Scientist: A methionine on the target sits under a cluster of binder phenylalanines. The target is large ribosomal subunit protein uL23 from Nitrososphaeria, and the binder is an antibody Fv.

Target sequence: MSKEIDDNIHSIILRPYITEKTFNLIEKENKLTFIVADSASKKDVSEAIKTMYEGNVKEVNIFRTIQGKKAIIRFVKDDEARQLATRLGLV

Starting design: VH: EVQLEESGPELVRPGTSVKISCKASGYTFSFFAMGWVKQRPGHGFEWIGDILPFFGAITNNEKFRGKAILTADTSSSTAYMQLSSLTSEDSAVYFCARDSLKYGTYAYWGQGTSVTVSS VL: DIVLTQAAFSNPVTLGASASISCRSSKSVVSIRGVTYLYWYLQKPGQSPQLLIYQLSNRISGAPDRFSGSGSGTDFTLRISRVEAEDVGVYYCAQTLQRPHTFGGGTKLEIK

Computed backbone of the complex, before any changes:
């Protein structure tokens, strides 16, 4: 049963974050943005995404805002951000 | 090994509802979208929608808005589709299919559930 | 919606010969980053669809190398060399570039 892995990822990756700016990042820069746990590090986010999708994360940028901690994830393979965004119903 | 097992055939009356299940195994259920596709003779395949259980994200074909309701139960690794207000046009084979980010499409399919709506 | 058009029947072929199945889309199925979201499925009688070719020309693991996909823009072809009896069924093209995801009407492969 994958419940332990699922629970662990949920403790790090909270929800997608979409604005006009982050939407443009998906197609133009192969980047997808999430709200992440307040305690999450770049390493935590990178490992979570790799576990979840078995994809290669190129870089993670983390910053705080009034909506919470955000992570911008750049993927290695072309259109990987777009494909995931499609599954999330964002595009 | 990814496996999707759908519930058995349904013979139902017009105006009623039916709920089809799709039990998944061989992967972490919540990480991959589960899609639903309708097949009727002469109409080919029609995409109904999908659900990504991890985020509870649901996307529907507008054509099926109000007709199909997609849900998922992560504890049982089972996706569900409920069809409401059944008419003869809902008579079809319904497939669940798991998404693959590697391929960018549905790569793993259930065996199909036949729904027959008759008076 | 992106409409995919296929002829309902291929020309009948003899075993061992080549067959070609065409698919035409009403709009480009190529993303801004150059990925072509065009797919080929085979549905054998009484079975679920099986994915053969993904993203224009890539064979799924386990698909025979006698299947090849090609095309550009809005015109696509599935070629089957050395047709075998097991290849009988209906071939569908599909696109997942944009929602709703759509399928061609299917082309039935027939053996003489």
């Amino acid at each position: 049963m994958s419940k332990e892995i699922d629970d662990n990822i949920h403790s790090i990756i909270l929800r997608p974050y979409i604005t006009e700016k982050t939407f443009n990042l998906i197609e133009k820069e192969n980047k997808l943005t999430f709200i992440v746990a307040d305690s999450a590090s770049k390493k935590d986010v990178s490992e979570a995404i790799k576990t979840m999708y078995e994809g290669n994360v190129k870089e993670v940028n983390i910053f705080r805002t009034i909506q919470g901690k955000k992570a911008i994830i750049r993927f290695v393979k072309d259109d990987e951000a777009r494909q995931l965004a499609t599954r999330l119903g964002l595009v | 090994e990814v496996q999707l097992e759908e519930s058995g055939p349904e013979l139902v009356r017009p105006g009623t509802s039916v709920k089809i299940s799709c039990k998944a195994s061989g992967y972490t259920f919540s990480f991959f979208a589960m899609g639903w596709v309708k097949q009727r003779p002469g109409h080919g395949f029609e995409w109904i929608g999908d659900i990504l259980p991890f985020f509870g994200a649901i996307t529907n074909n507008e054509k099926f808005r109000g007709k199909a309701i997609l849900t998922a139960d992560t504890s049982s690794s089972t996706a569900y589709m409920q069809l409401s207000s059944l008419t003869s046009e809902d008579s079809a084979v319904y497939f669940c299919a798991r998404d693959s980010l590697k391929y960018g499409t549905y790569a793993y399919w259930g065996q199909g559930t036949s729904v027959t709506v008759s008076s | 919606d992106i409409v995919l058009t296929q002829a309902a029947f291929s020309n009948p072929v003899t075993l061992g010969a080549s067959a070609s199945i065409s698919c035409r889309s009403s709009k480009s199925v190529v993303s801004i980053r150059g990925v072509t979201y065009l797919y080929w499925y085979l549905q054998k009688p009484g079975q679920s669809p099986q994915l053969l070719i993904y993203q224009l020309s890539n064979r799924i693991s386990g698909a025979p190398d006698r299947f090849s996909g090609s095309g550009s823009g809005t015109d696509f072809t599935l070629r089957i060399s050395r047709v075998e009896a097991e290849d009988v069924g209906v071939y569908y093209c599909a696109q997942t570039l944009q929602r709703p995801h759509t399928f061609g009407g299917g082309t039935k492969l027939e053996i003489k």

How do I read the positions?

Colleague: Each chain is numbered sequentially. H: and L: mark the heavy and light chains, while bare names, like that methionine, M52, belong to the target. Every structure and binding verdict here is computed, not measured.

Scientist: Would H:F54V+H:L101E make binding worse or better?

Colleague: Far worse, by prediction. H:F54 in CDR-H2 packs against I9, H10 and M52, and H:L101 in CDR-H3 against Y53, Q83 and L84. The variant has no reliable pose, but shrinking one hydrophobic side chain and charging the other plausibly undermines both patches.

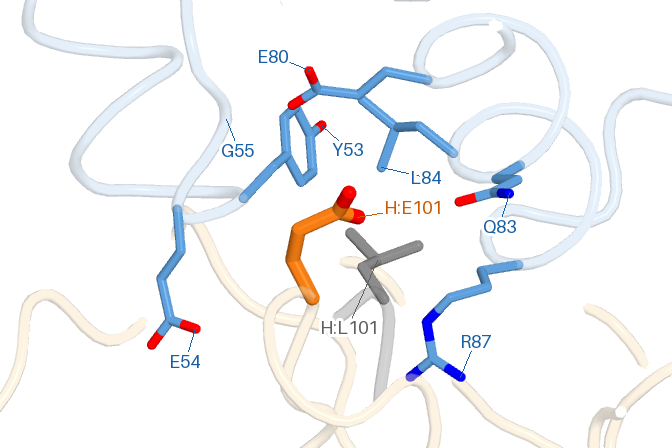
H:L101E near Y53, Q83 and L84, with the old side chain gray, the new one orange and target residues blue. Throughout, dashed lines are the polar contacts of just the one model drawn; a bond that most other predictions lack is treated as absent in the text.

Scientist: What is the net effect of H:T28A+H:F55D?

Colleague: A large predicted loss, again without a trustworthy pose. H:T28 only meets S2, whereas H:F55 nestles among I13, R15, P16, F34, M52 and L88. I suspect the cost lies in putting a carboxylate into that mostly nonpolar pocket.

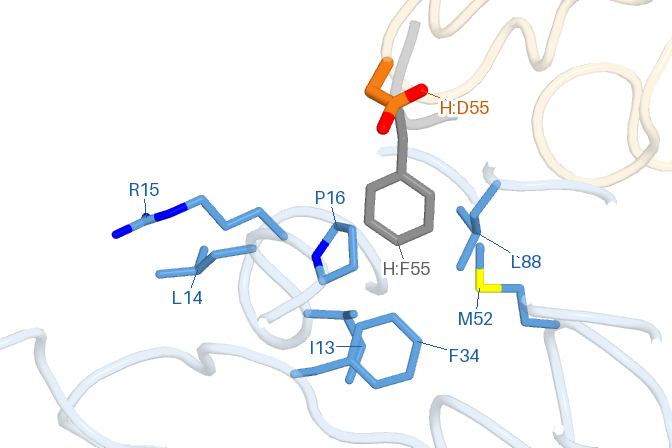
H:F55D, laid onto the earlier design's pose, near I13, P16, F34 and L88.

Scientist: Does H:F31P+L:R33L enhance affinity?

Colleague: No, predicted affinity falls. In CDR-H1, H:F31 covers I5, D6, I9 and M52, while proline reaches only M52 and Y53. In CDR-L1, leucine keeps L:R33's contact with D79 but cannot form its salt bridge to D78 or its hydrogen bond to the K28 backbone. Either loss could matter.

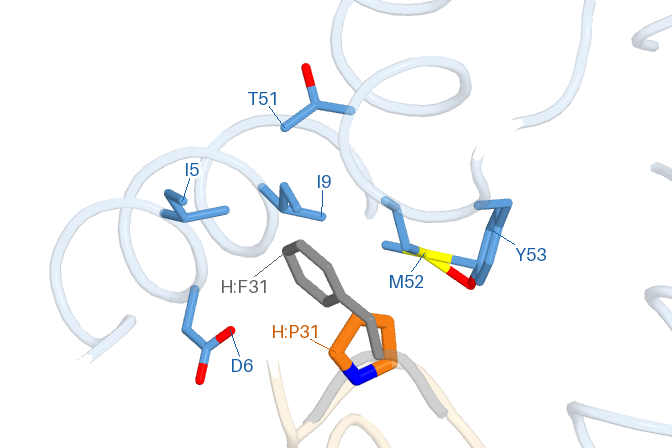
H:F31P near I5, D6, I9, M52 and Y53.

Scientist: Is binding diminished in L:S31P+L:R33A?

Colleague: Yes, it is expected to weaken. Proline loses the serine's hydrogen bond to D79, and alanine merely grazes D78 and D79. This acidic loop seems to prefer hydrogen-bond donors and positive charge.

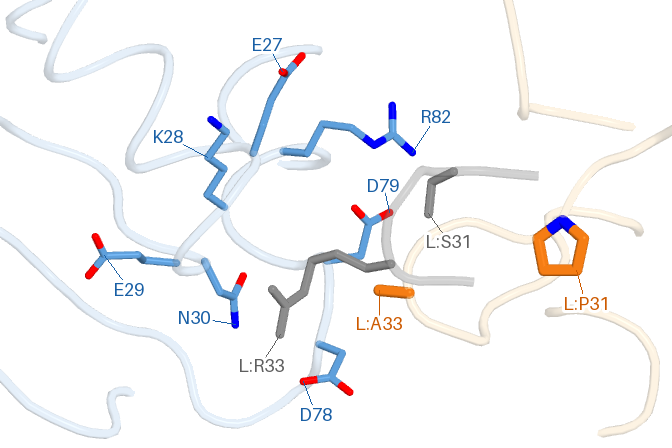
L:S31P+L:R33A near K28, D78 and D79.

Scientist: Is H:L52I+H:L101W a help or a hindrance?

Colleague: A major hindrance in the model. Isoleucine still meets R87 and L88, and tryptophan adds E54, G55, E80 and R87 to the leucine's neighbors. However, H:A33 loses R87 and H:A57 loses L88. The bulky ring or the isoleucine's branching may disturb the fit; touching more does not guarantee fitting better.

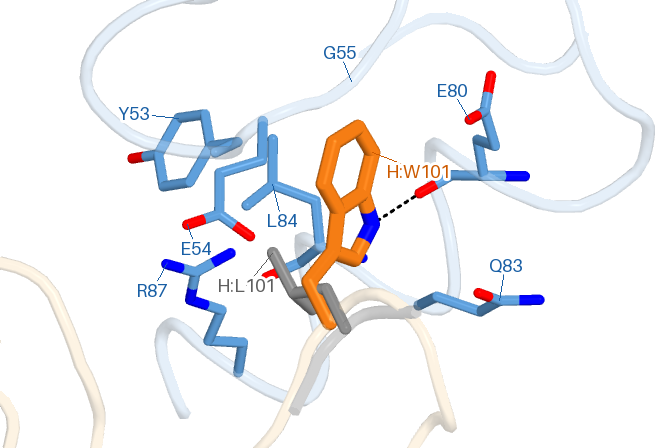
H:L101W near Y53, E54, E80, Q83, L84 and R87.

Scientist: Would H:Y27D+H:F54T improve binding or worsen it?

Colleague: It is predicted to be much worse. Neither side chain at H:27 holds a steady contact. H:T54 touches H10 and hydrogen-bonds to it through its backbone, but gives up I9 and M52. As with valine, a small side chain probably cannot cover the ring's surface.

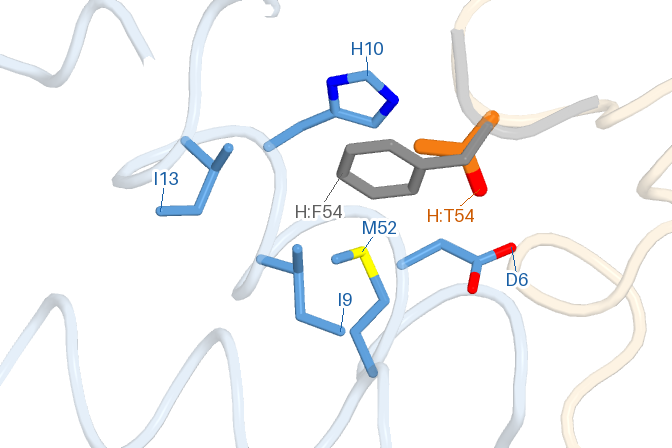
H:F54T near I9, H10 and M52.

Scientist: What does H:F31Y+L:V35T do overall?

Colleague: It brings a net loss in computed binding. Tyrosine hydrogen-bonds to D6 and keeps M52 but leaves I5 and I9, while H:F55 and H:A57 slip off L88. Threonine only brushes D79, where valine packs. The new polar bond apparently does not repay the lost packing.

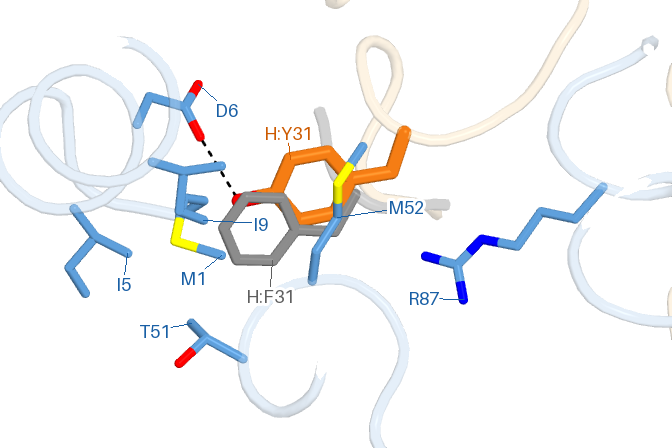
H:F31Y near I5, D6, I9 and M52.

Scientist: Does H:L52I+L:S31A raise affinity?

Colleague: No, modelled affinity drops sharply. Isoleucine again keeps R87 and L88, but alanine cannot hydrogen-bond to D79, and H:F55 loses I13 and R15. Both variants with H:L52I fare badly, which casts suspicion on it, although its own contacts do not explain why.

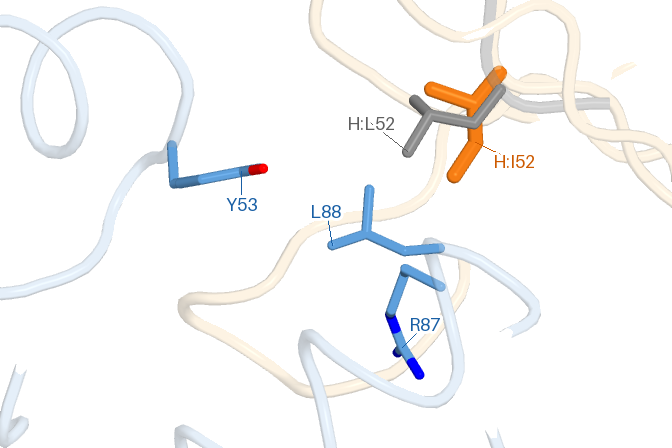
H:L52I near Y53, R87 and L88.

Scientist: Does binding suffer with L:L97D+L:H101F?

Colleague: No, it is predicted to improve, making this the best design so far. In CDR-L3, aspartate keeps the backbone hydrogen bond to R82 and adds a salt bridge to it. Phenylalanine rests on T86, which histidine hardly reaches. The backbones of H:K102 and H:G104 also gain hydrogen bonds to K77 and R87, respectively. Either substitution could be responsible, and both carry forward.

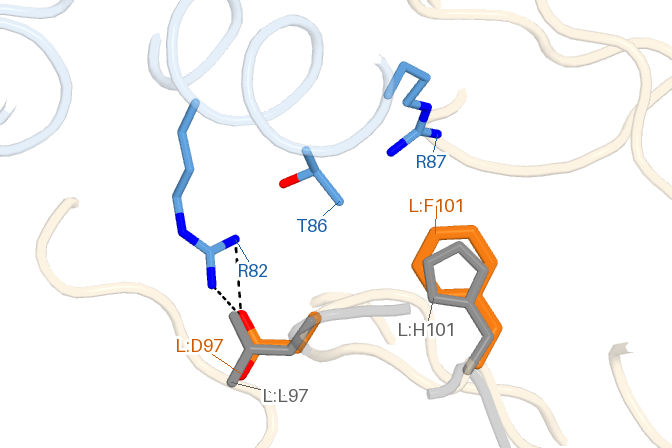
L:L97D+L:H101F near R82, T86 and R87.

Scientist: What is your verdict on H:F55R+L:Y37L on that background?

Colleague: A severe predicted hindrance, with no dependable pose. Leucine lacks the hydroxyl that L:Y37 uses to hydrogen-bond to D79, and arginine would bring positive charge into the H:F55 pocket beside R15. With either charge now faring badly, I infer that the pocket prefers a nonpolar occupant.

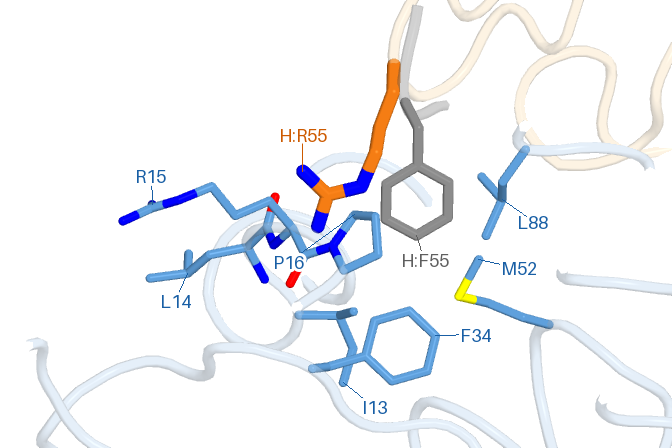
H:F55R, laid onto the earlier design's pose, near R15, F34, M52 and L88.

Scientist: Would H:F29N+H:F31L leave binding worse or better?

Colleague: Far worse, the prediction says. H:F31 now spans I5, D6, I9, T51 and M52, and leucine retains only M52. Asparagine skims T51, M52 and E54. H:F29 has no steady target contact, but it may support the loop from within.

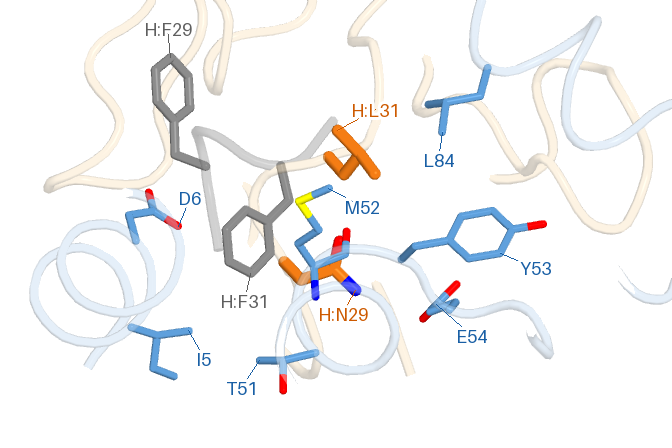
H:F29N+H:F31L near I5, T51, M52 and E54.

Scientist: And the net effect of H:F31L+H:G104S?

Colleague: A large expected loss. Leucine holds I9, T51 and M52 here but misses I5 and D6. Serine preserves the backbone bond to R87 and adds a hydrogen bond to Q83. Every replacement of H:F31 loses I5, suggesting that the ring's reach matters, though none is tested alone.

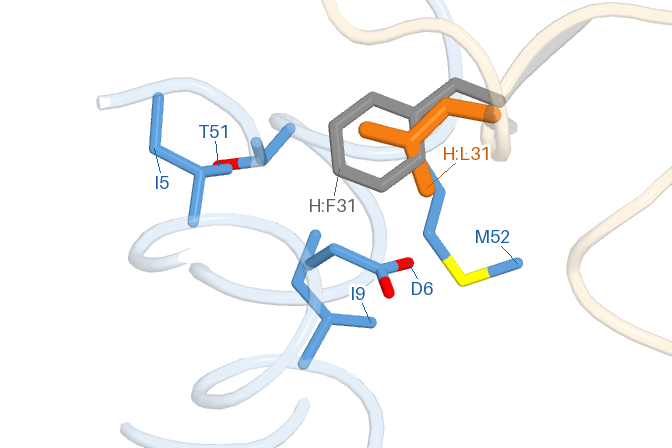
H:F31L near I5, D6, I9, T51 and M52.

Scientist: Does L:Y37S+L:R99L enhance affinity?

Colleague: Yes, predicted affinity rises, and this becomes the best design so far. Serine gives up the tyrosine's hydrogen bond to D79 and its packing on D79 and Q83, scarcely reaching R82 and Q83. Leucine keeps T86 but loses the arginine's bond to the V91 backbone. Those losses do not explain the gain. Perhaps the interface resettles, since L:Q55 now hydrogen-bonds to K77, L:R33 bonds to the E27 backbone and H:F54 reaches I13. The tyrosine looks dispensable, which points to H:F55R as the likelier problem earlier.

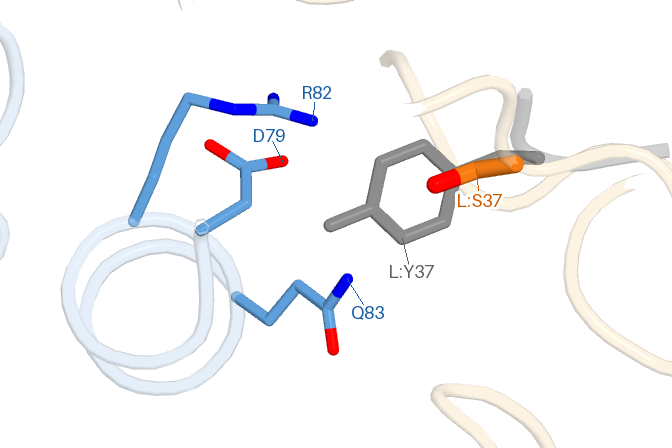
L:Y37S near D79, R82 and Q83.

Scientist: With those kept, is binding diminished by H:K102W+L:D97L?

Colleague: No, the model favors it, so it is the new best design so far. Tryptophan keeps the backbone bond to K77, packs against N56 and K77, and removes a positive charge near that lysine. Restoring L:L97 sacrifices the R82 salt bridge but keeps the backbone bond. The added packing is a plausible cause, and the bridge seems optional.

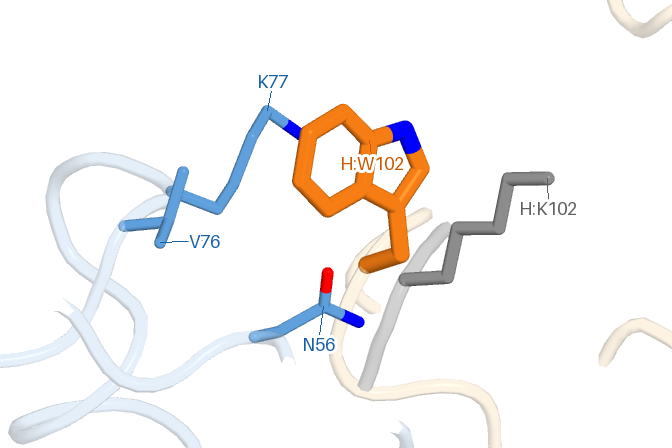
H:K102W near N56, V76 and K77.

Scientist: Does L:R33K+L:L97I help or hinder?

Colleague: It hinders predicted binding. L:R33 bonds to the E27 and K28 backbones, forms a salt bridge with D78 and packs against E27, N30 and D79. Lysine only rests on D78. Isoleucine keeps the R82 backbone bond and adds packing there, so the lysine is the likelier cause. Charge alone apparently cannot replace arginine's broad, hydrogen-bonding guanidinium group.

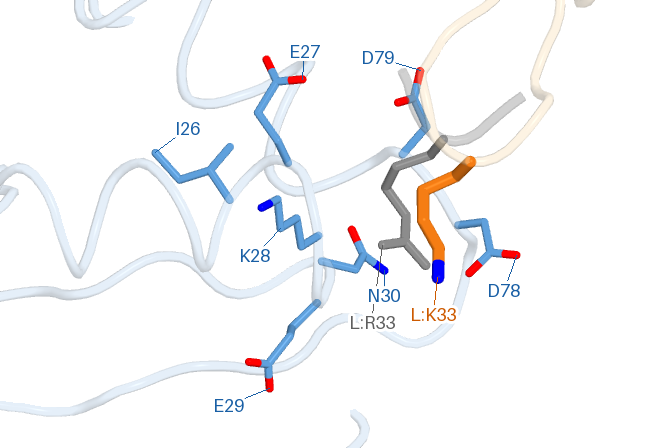
L:R33K near E27, K28, N30, D78 and D79.

Scientist: Which design comes out best overall?

Colleague: The one carrying H:K102W+L:Y37S+L:R99L+L:H101F, with L:L97 restored. It has a confident modelled interface and is predicted to bind far better than the start.

Final design: VH: EVQLEESGPELVRPGTSVKISCKASGYTFSFFAMGWVKQRPGHGFEWIGDILPFFGAITNNEKFRGKAILTADTSSSTAYMQLSSLTSEDSAVYFCARDSLWYGTYAYWGQGTSVTVSS VL: DIVLTQAAFSNPVTLGASASISCRSSKSVVSIRGVTSLYWYLQKPGQSPQLLIYQLSNRISGAPDRFSGSGSGTDFTLRISRVEAEDVGVYYCAQTLQLPFTFGGGTKLEIK

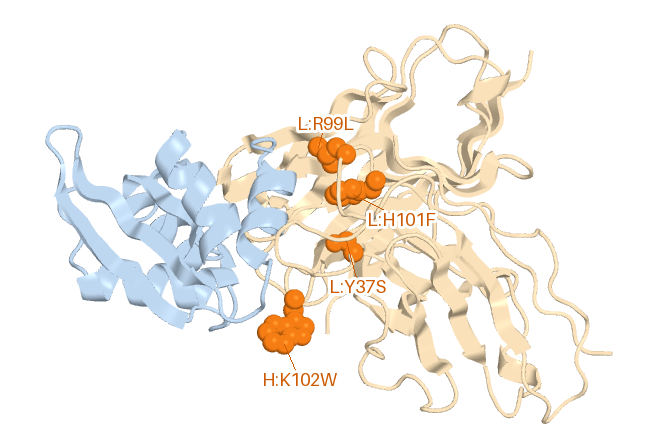
The final complex, with the target pale blue, the binder pale orange and side chains that differ from the start as orange spheres.

Scientist: So what does this target want from a binder?

Colleague: The predictions favor phenylalanines around M52: H:F31 toward I5 and I9, H:F54 against I9 and H10, and H:F55 in the pocket by F34 and L88. They favor keeping leucine at H:52 against L88 and at H:101 against Y53 and L84, with H:D99 pairing with R87 throughout the leading designs. The acidic D78 and D79 loop suits arginine at L:33 and serine at L:31.

The predicted gains come with tryptophan at H:102 against N56 and K77, nonpolar L:L99 and L:F101 against T86, and a small serine at L:37. Because substitutions come in pairs, individual credit remains an inference. The predictions argue against shrinking or charging the central phenylalanines, adding charge or bulk at H:101, using isoleucine at H:52, and replacing L:R33, even with lysine.